The target is an HNH domain-containing protein from Helicobacter cinaedi: MEKNQDEINNEIRDAKRRYSSLKSRIKKNGGFEFKEFYEWYKEQEKSCYYCGTTEEVLKELFPKKDEDNQQNTDKTQNVKTHKIESKKPSFTGTLHIDRLNPNLGYEPNNCVFACALCNNAKSDMINAENFKKYFGEKMSEFLTALHNDKITNIH

The starting binder is a nanobody, numbered sequentially rather than by an antibody scheme: QVQLVESGGGLVQAGGSLRLSCAASGFDFSKYVIRWYRQAPGKEREWVAAITFNNGKTYYADSVKGRFTISRDNAKNTVYLQMNSLKPEDTAVYYCNVRLPNEDGEYYDYWGQGTQVTVSA

This is the structural model for those sequences.
């Protein structure tokens, strides 16, 4: 049996959100139409291609902080250097879309989900296959250990 | 010179079948995703199917899943669209498409001339 309508609507909404974040990069580098992206999206497990950690676990490890309490008008003199960028970039549990070969577009066979840690560590410098085989396994062990020990102050 | 030439369209009764071909030249066919689109009168062009390079994985719009099959023959630089169980709603001009970088590295769509498919009730 196929998914009920509420599940389908939530799936489409999630896919639209993820596609919207890619749209300018697709315009520049080529890639999916939305309907094509949605077909690709439906095939994906919501887990990091490199380390295998699920988005659910990642969101438990990197919960989104309450933005109302992240006021960056703190009265250190560094407020001036942080005045425009009042919140530092932070890792979230949301999966990114990474290109396996950064010289190709956002095509169905060139895109994977990647967690923020793997995405940042791999960059464009490391071959995706080697990164997955050698680094991804160790990242998986690391994140699994943190999750099992219920570590919540990772950064 | 990039060229895409579609063929195989025609008039067919509902429930019938057609096979479209797209002959490609002027680029390295084996390294790019090839797509089929269609455009019915008064409607926007819509994506129908895609076939990847390397592994040949295929993707289909919901409206054609189970009825249409895209395939490619890299030795002949040709993509096919087998269309079965055709419906009047499939009536459209069908285009094949490739996205390639220009000399500046920006990606552009290249289209064939299209081939008309008409499905009568």
């Amino acid at each position: 049996m196929e998914k009920n309508q509420d599940e389908i609507n939530n799936e489409i909404r999630d896919a639209k959100r993820r596609y919207s974040s890619l749209k300018s990069r697709i315009k520049k580098n080529g890639g999916f139409e939305f309907k094509e992206f949605y077909e690709w999206y439906k095939e994906q497990e919501k887990s990091c291609y490199y380390c295998g950690t699920t988005e659910e676990v990642l969101k438990e490890l990197f919960p989104k902080k309450d933005e109302d309490n992240q006021q960056n008008t703190d009265k250190t003199q560094n407020v001036k250097t942080h005045k425009i960028e009042s919140k530092k970039p932070s890792f979230t549990g949301t999966l990114h879309i990474d290109r396996l070969n950064p010289n190709l577009g956002y095509e169905p066979n060139n895109c994977v989900f990647a967690c923020a840690l793997c995405n940042n560590a791999k960059s464009d410098m490391i071959n995706a296959e080697n990164f997955k085989k050698y680094f991804g396994e160790k990242m998986s062990e690391f994140l699994t250990a943190l999750h099992n020990d219920k570590i919540t102050n990772i950064h | 010179q990039v060229q895409l030439v579609e063929s195989g369209g025609g008039l067919v009764q509902a429930g019938g079948s057609l096979r479209l071909s797209c002959a490609a030249s002027g680029f390295d066919f084996s390294k790019y995703v090839i797509r089929w689109y269609r455009q019915a009168p008064g409607k926007e062009r819509e994506w129908v199917a895609a076939i990847t390079f390397n592994n040949g994985k295929t993707y289909y719009a919901d409206s054609v899943k189970g009825r249409f099959t895209i395939s490619r023959d890299n030795a002949k630089n040709t993509v096919y669209l087998q269309m079965n169980s055709l419906k009047p709603e499939d009536t459209a001009v069908y285009y094949c498409n490739v996205r390639l970088p220009n000399e500046d590295g920006e990606y552009y769509d290249y289209w064939g001339q299209g081939t008309q498919v008409t499905v009568s009730a």

The site combines a helical surface carrying the target's Glu36, Glu39, Trp40 and Glu43 with loops around its Gly30 and from Asn101 to Asn109. All structures and binding outcomes here are computed, and none has been checked by experiment. Each candidate is compared with the reference, the best design so far. Initially this is the starting nanobody, which cannot be placed reliably on the target.

The first candidate changes arginine 35 to methionine, threonine 52 to alanine, phenylalanine 53 to tryptophan and arginine 99 to tyrosine, and is predicted to bind more weakly. Neither design has a dependable pose, so contacts cannot explain the difference.

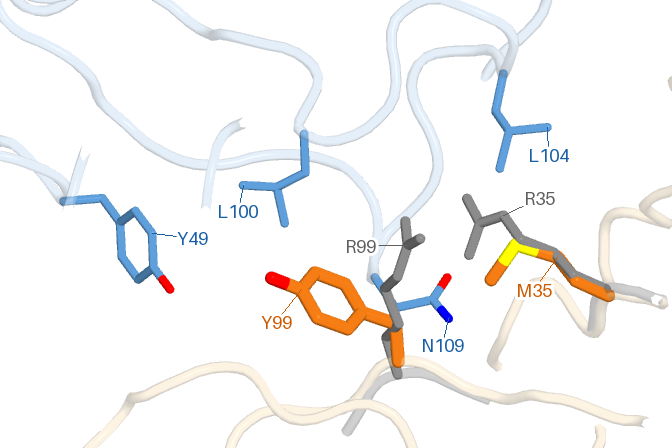
Binder Met35 and Tyr99 near target Leu104 and Asn109, with the old binder overlaid on the new pose: old side chains gray, new orange, target blue. Throughout, dashed lines are the polar contacts of just the one model drawn; the discussion ignores those that don't recur across predictions.

Changing phenylalanine 53 to threonine and lysine 57 to tyrosine is expected to hurt. CDR2 loses a positive charge, but its position remains unresolved.

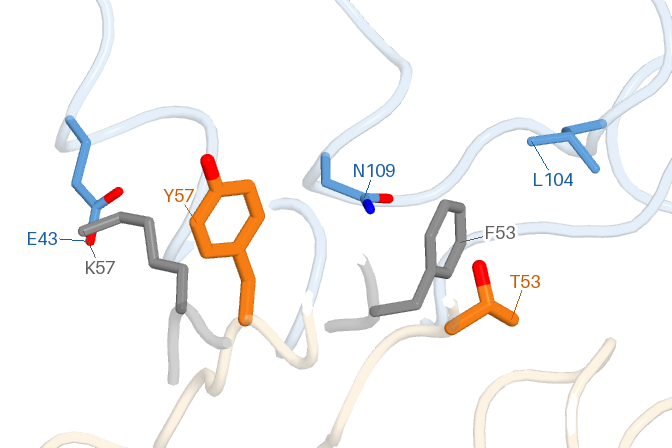
Binder Thr53 and Tyr57 with target Glu43, Leu104 and Asn109.

The next candidate changes threonine 52 to serine, phenylalanine 53 to leucine, tyrosine 59 to tryptophan and tyrosine 107 to leucine. It is predicted to bind worse, again without a reliable pose.

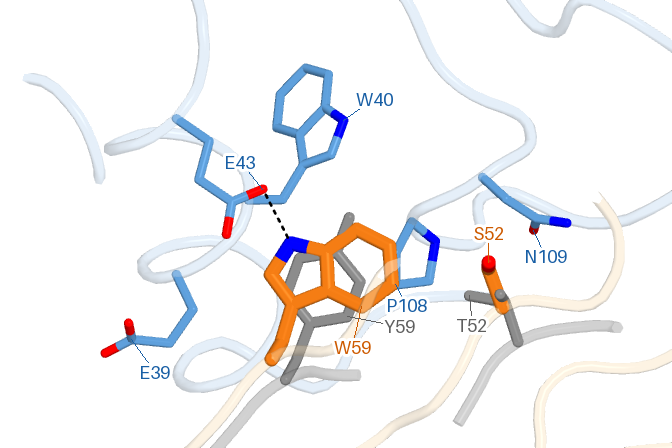
Binder Trp59 and Ser52 with target Trp40, Glu43 and Asn109.

Changing tyrosine 59 to asparagine and tyrosine 107 to glutamine is predicted to destabilize the complex. Two aromatic rings become amides, with no defined interface emerging.

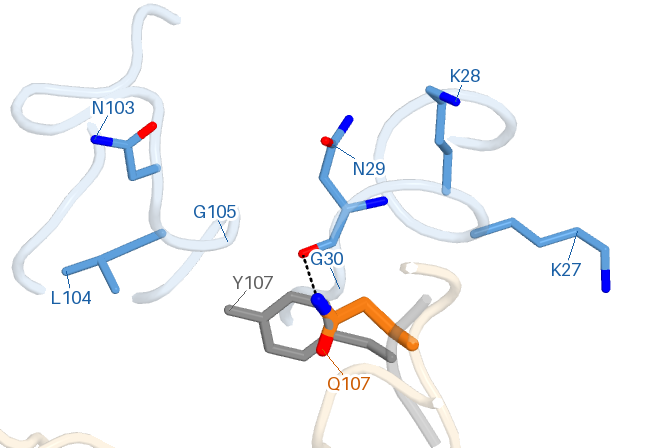
Binder Gln107 with target Asn29, Asn103 and Leu104.

With threonine 52 to glutamine and tyrosine 107 to glycine, predicted binding is weaker. Glycine may loosen CDR3, but the placement is too uncertain to tell.

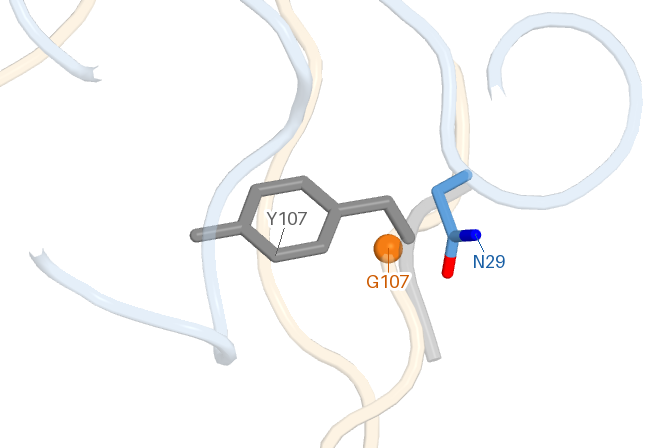
Binder Gly107 near target Asn29, with the old binder overlaid on the new pose.

Changing only tyrosine 107 to asparagine is predicted to stabilize the complex, and this candidate becomes the reference. The nanobody now has a defined pose, in which its Asn107, in CDR3, hydrogen bonds to the backbone of target Asn29 and Asn103 and rests against target Leu104. The short amide probably suits the exposed backbone of these two loops. The longer glutamine was tried only alongside another change, so the two amides are not directly compared.

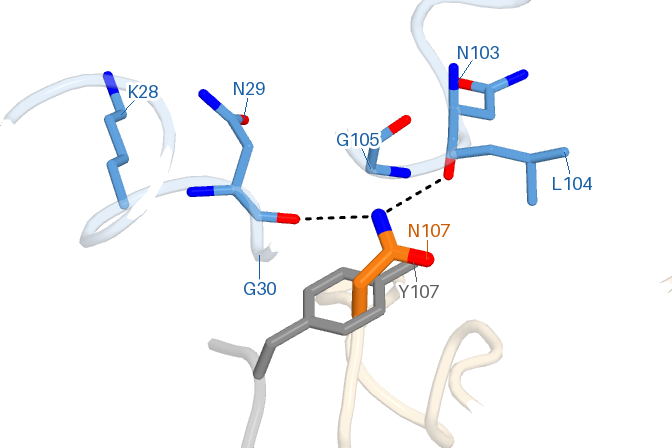
Binder Asn107 with target Asn29, Asn103 and Leu104.

Changing arginine 35 to tyrosine and lysine 57 to arginine is expected to hurt. In the reference, binder Arg35 in CDR1 forms salt bridges with target Glu36 and Glu107, while binder Lys57 pairs with target Glu43. The candidate has no reliable pose. Arginine preserves the charge at 57, so neutralizing position 35 is the likelier cause, although neither change is isolated.

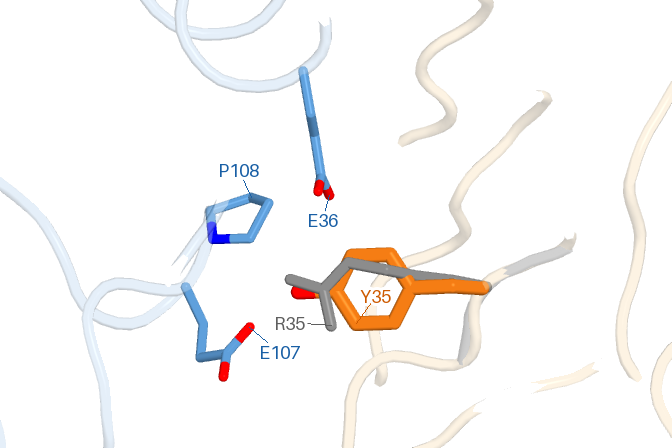
Binder Tyr35 with target Glu36 and Glu107, overlaid on the reference pose.

A candidate with tyrosine 32 to tryptophan and valine 33 to isoleucine is predicted to bind far worse. Binder Tyr32 only grazes target Leu104, and binder Val33 lightly meets target Glu107, Pro108 and Asn109. Enlarging both leaves the pose uncertain, perhaps because CDR1 has little spare room there.

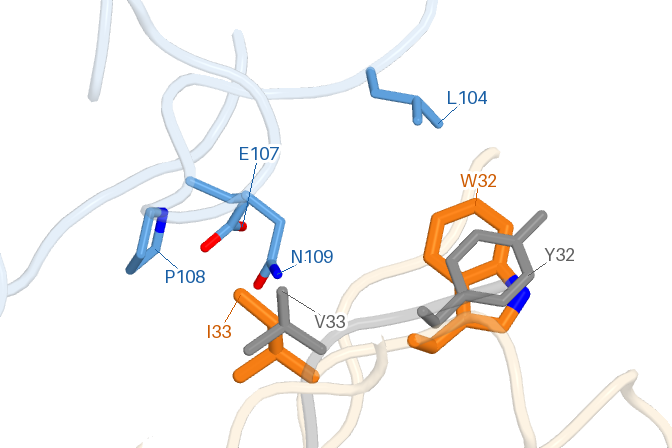
Binder Ile33 and Trp32 with target Leu104, Glu107, Pro108 and Asn109.

Changing phenylalanine 29 to proline and lysine 31 to glutamine is expected to help, and both are carried forward. Neither CDR1 position contacts the target consistently, before or after. However, binder Val33 now packs against target Glu107, and binder Phe53 against target Leu104, suggesting an indirect effect through loop shape.

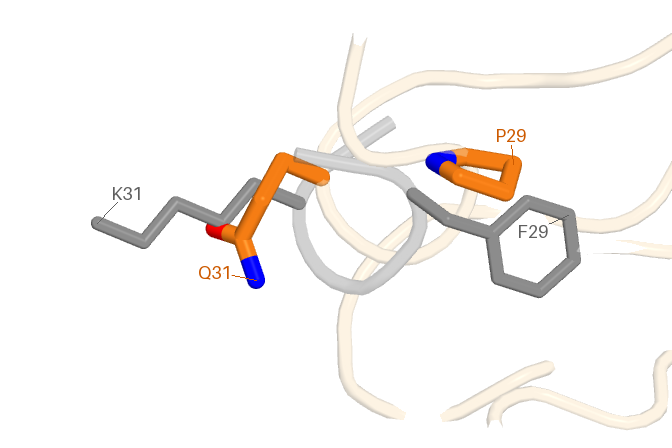
Binder Pro29 and Gln31, with no target residue close enough to draw.

The next candidate combines threonine 52 to serine, phenylalanine 53 to tyrosine, tyrosine 59 to arginine and arginine 99 to leucine, and is predicted to bind much more weakly. In the reference, binder Thr52 and Phe53 lie against target Asn109. Binder Tyr59 covers target Glu39, Trp40 and Pro108 and hydrogen bonds to Glu43, while binder Arg99 lies over target Gly30 and Gly31 and forms a salt bridge with Glu107. No dependable pose remains. Losing the ring at 59 and the charge at 99 could both contribute.

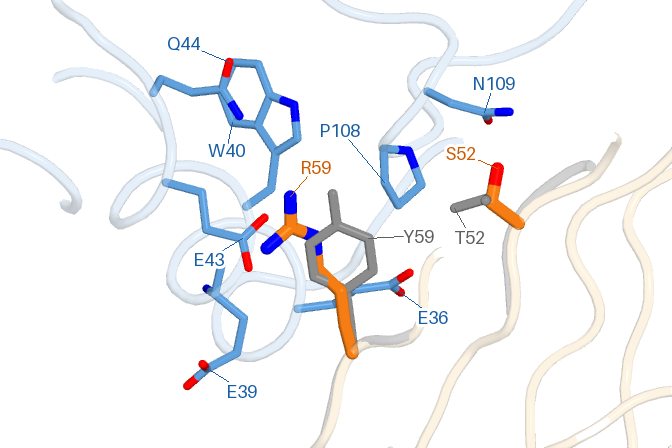
Binder Arg59 and Ser52 with target Trp40, Glu43 and Asn109, overlaid on the reference pose.

Changing arginine 35 to proline and threonine 52 to phenylalanine is predicted to destabilize the complex greatly, and the pose becomes unreliable. Proline cannot form the salt bridges to target Glu36 and Glu107 and may distort the strand. Phenylalanine may be too bulky where threonine meets target Asn109.

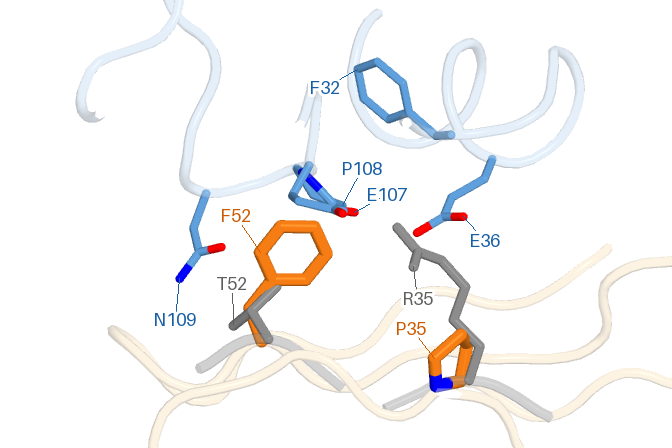
Binder Phe52 and Pro35 with target Glu36, Glu107 and Asn109, overlaid on the reference pose.

With alanine 50 to valine, threonine 52 to valine, phenylalanine 53 to tryptophan and glutamate 103 to aspartate, the nanobody is predicted to bind far more tightly. All four enter the reference. Binder Val50 packs against target Glu36, which alanine only brushes, and binder Val52 keeps the contact with target Asn109. Binder Trp53 gives up phenylalanine's contacts with target Leu104 and Asn109, and binder position 103 has no lasting contact in either design.

Elsewhere in the binder, the Gln31 backbone gains a hydrogen bond to target Asn109, and Val33 trades packing on target Glu107 for Asn109. Binder Tyr37 leaves target Glu33, and binder Tyr59 loses its hydrogen bond to target Glu43. A closer fit around the valines is plausible, but no single change can be credited.

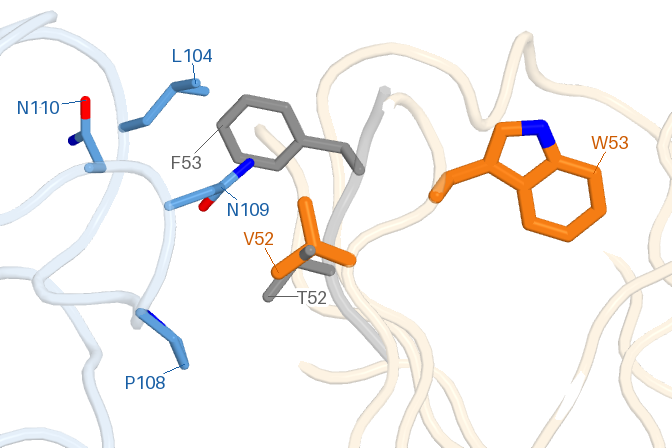
Binder Val52 and Trp53 with target Leu104, Pro108 and Asn109.

Changing valine 50 to alanine, valine 52 to isoleucine, glutamate 106 to glycine and asparagine 107 to tyrosine is expected to hurt considerably. Binder Tyr107 rests on target Asn29 and Gly30 but lacks asparagine's backbone hydrogen bonds, and binder Ala50 scarcely reaches target Glu36. Binder Val33 and Arg99 also lose their packing on target Asn109 and Gly31, respectively. These losses apparently outweigh the new contacts of binder Ile52 with target Pro108 and, faintly, binder Gly106 with target Lys28.

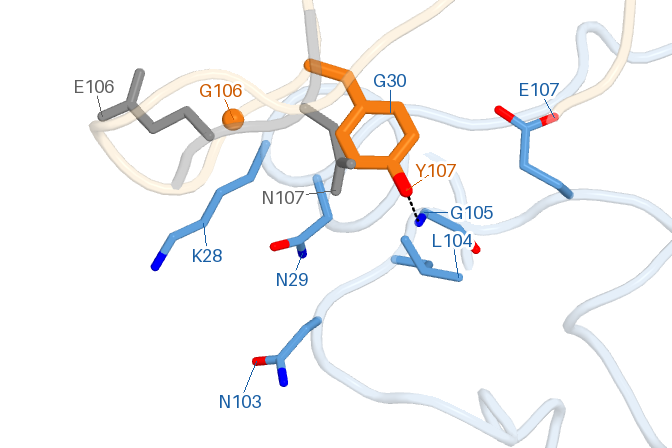
Binder Tyr107 and Gly106 with target Lys28, Asn29, Gly30 and Asn103.

A candidate with arginine 35 to glycine, tyrosine 59 to phenylalanine, arginine 99 to proline and asparagine 107 to tyrosine is predicted to bind far worse. It removes both arginines that pair with target Glu107, along with the amide bridging two target loops. Those losses probably explain its uncertain pose better than the missing hydroxyl at 59.

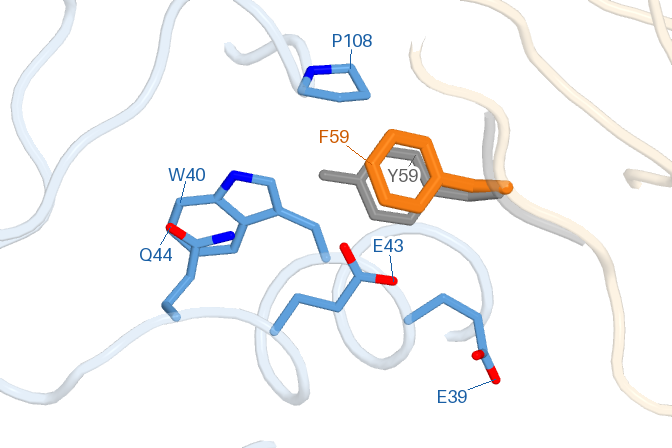
Binder Phe59 with target Glu39, Trp40, Glu43 and Pro108, overlaid on the reference pose.

Changing glutamine 31 to isoleucine and valine 52 to serine is predicted to weaken binding sharply, leaving no trustworthy pose. Both positions meet target Asn109 in the reference. Serine offers less packing surface than valine. Binder Gln31 bonds through its backbone, so any effect of isoleucine is probably indirect.

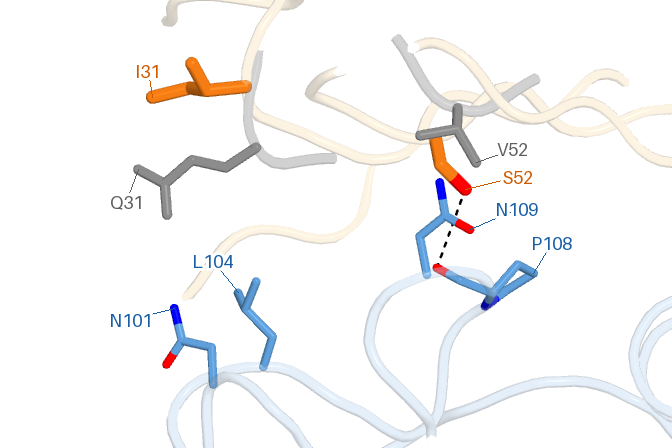
Binder Ile31 and Ser52 with target Leu104, Pro108 and Asn109.

The best design overall carries Pro29, Gln31, Val50, Val52, Trp53, Asp103 and Asn107. It has a confident modelled interface and is predicted to bind far better than the start: QVQLVESGGGLVQAGGSLRLSCAASGFDPSQYVIRWYRQAPGKEREWVAVIVWNNGKTYYADSVKGRFTISRDNAKNTVYLQMNSLKPEDTAVYYCNVRLPNDDGENYDYWGQGTQVTVSA

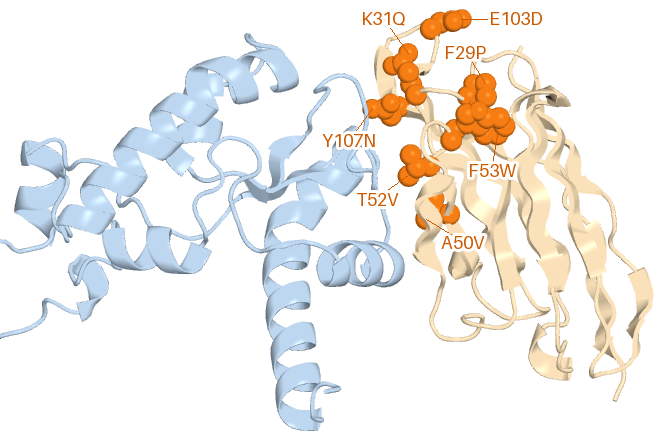
The final complex, with the target pale blue, the binder pale orange and changed side chains as orange spheres.

The predictions favor a binder that meets this acidic surface with positive charge: Arg35 and Arg99 against target Glu36 and Glu107, Lys57 against target Glu43, and framework Lys65 against target Glu39. They favor aromatic packing along the helix, from binder Trp47 and Tyr59, and compact branched side chains at binder positions 33, 50 and 52, beside target Glu36, Pro108 and Asn109. The best isolated evidence supports asparagine over tyrosine at binder position 107, where it bonds to the target backbone and joins binder Pro101 against target Leu104.

The predictions disfavor neutralizing either arginine, enlarging binder positions 32 and 33 together, and placing serine or a bulky ring at 52, although these lessons all come from combined changes.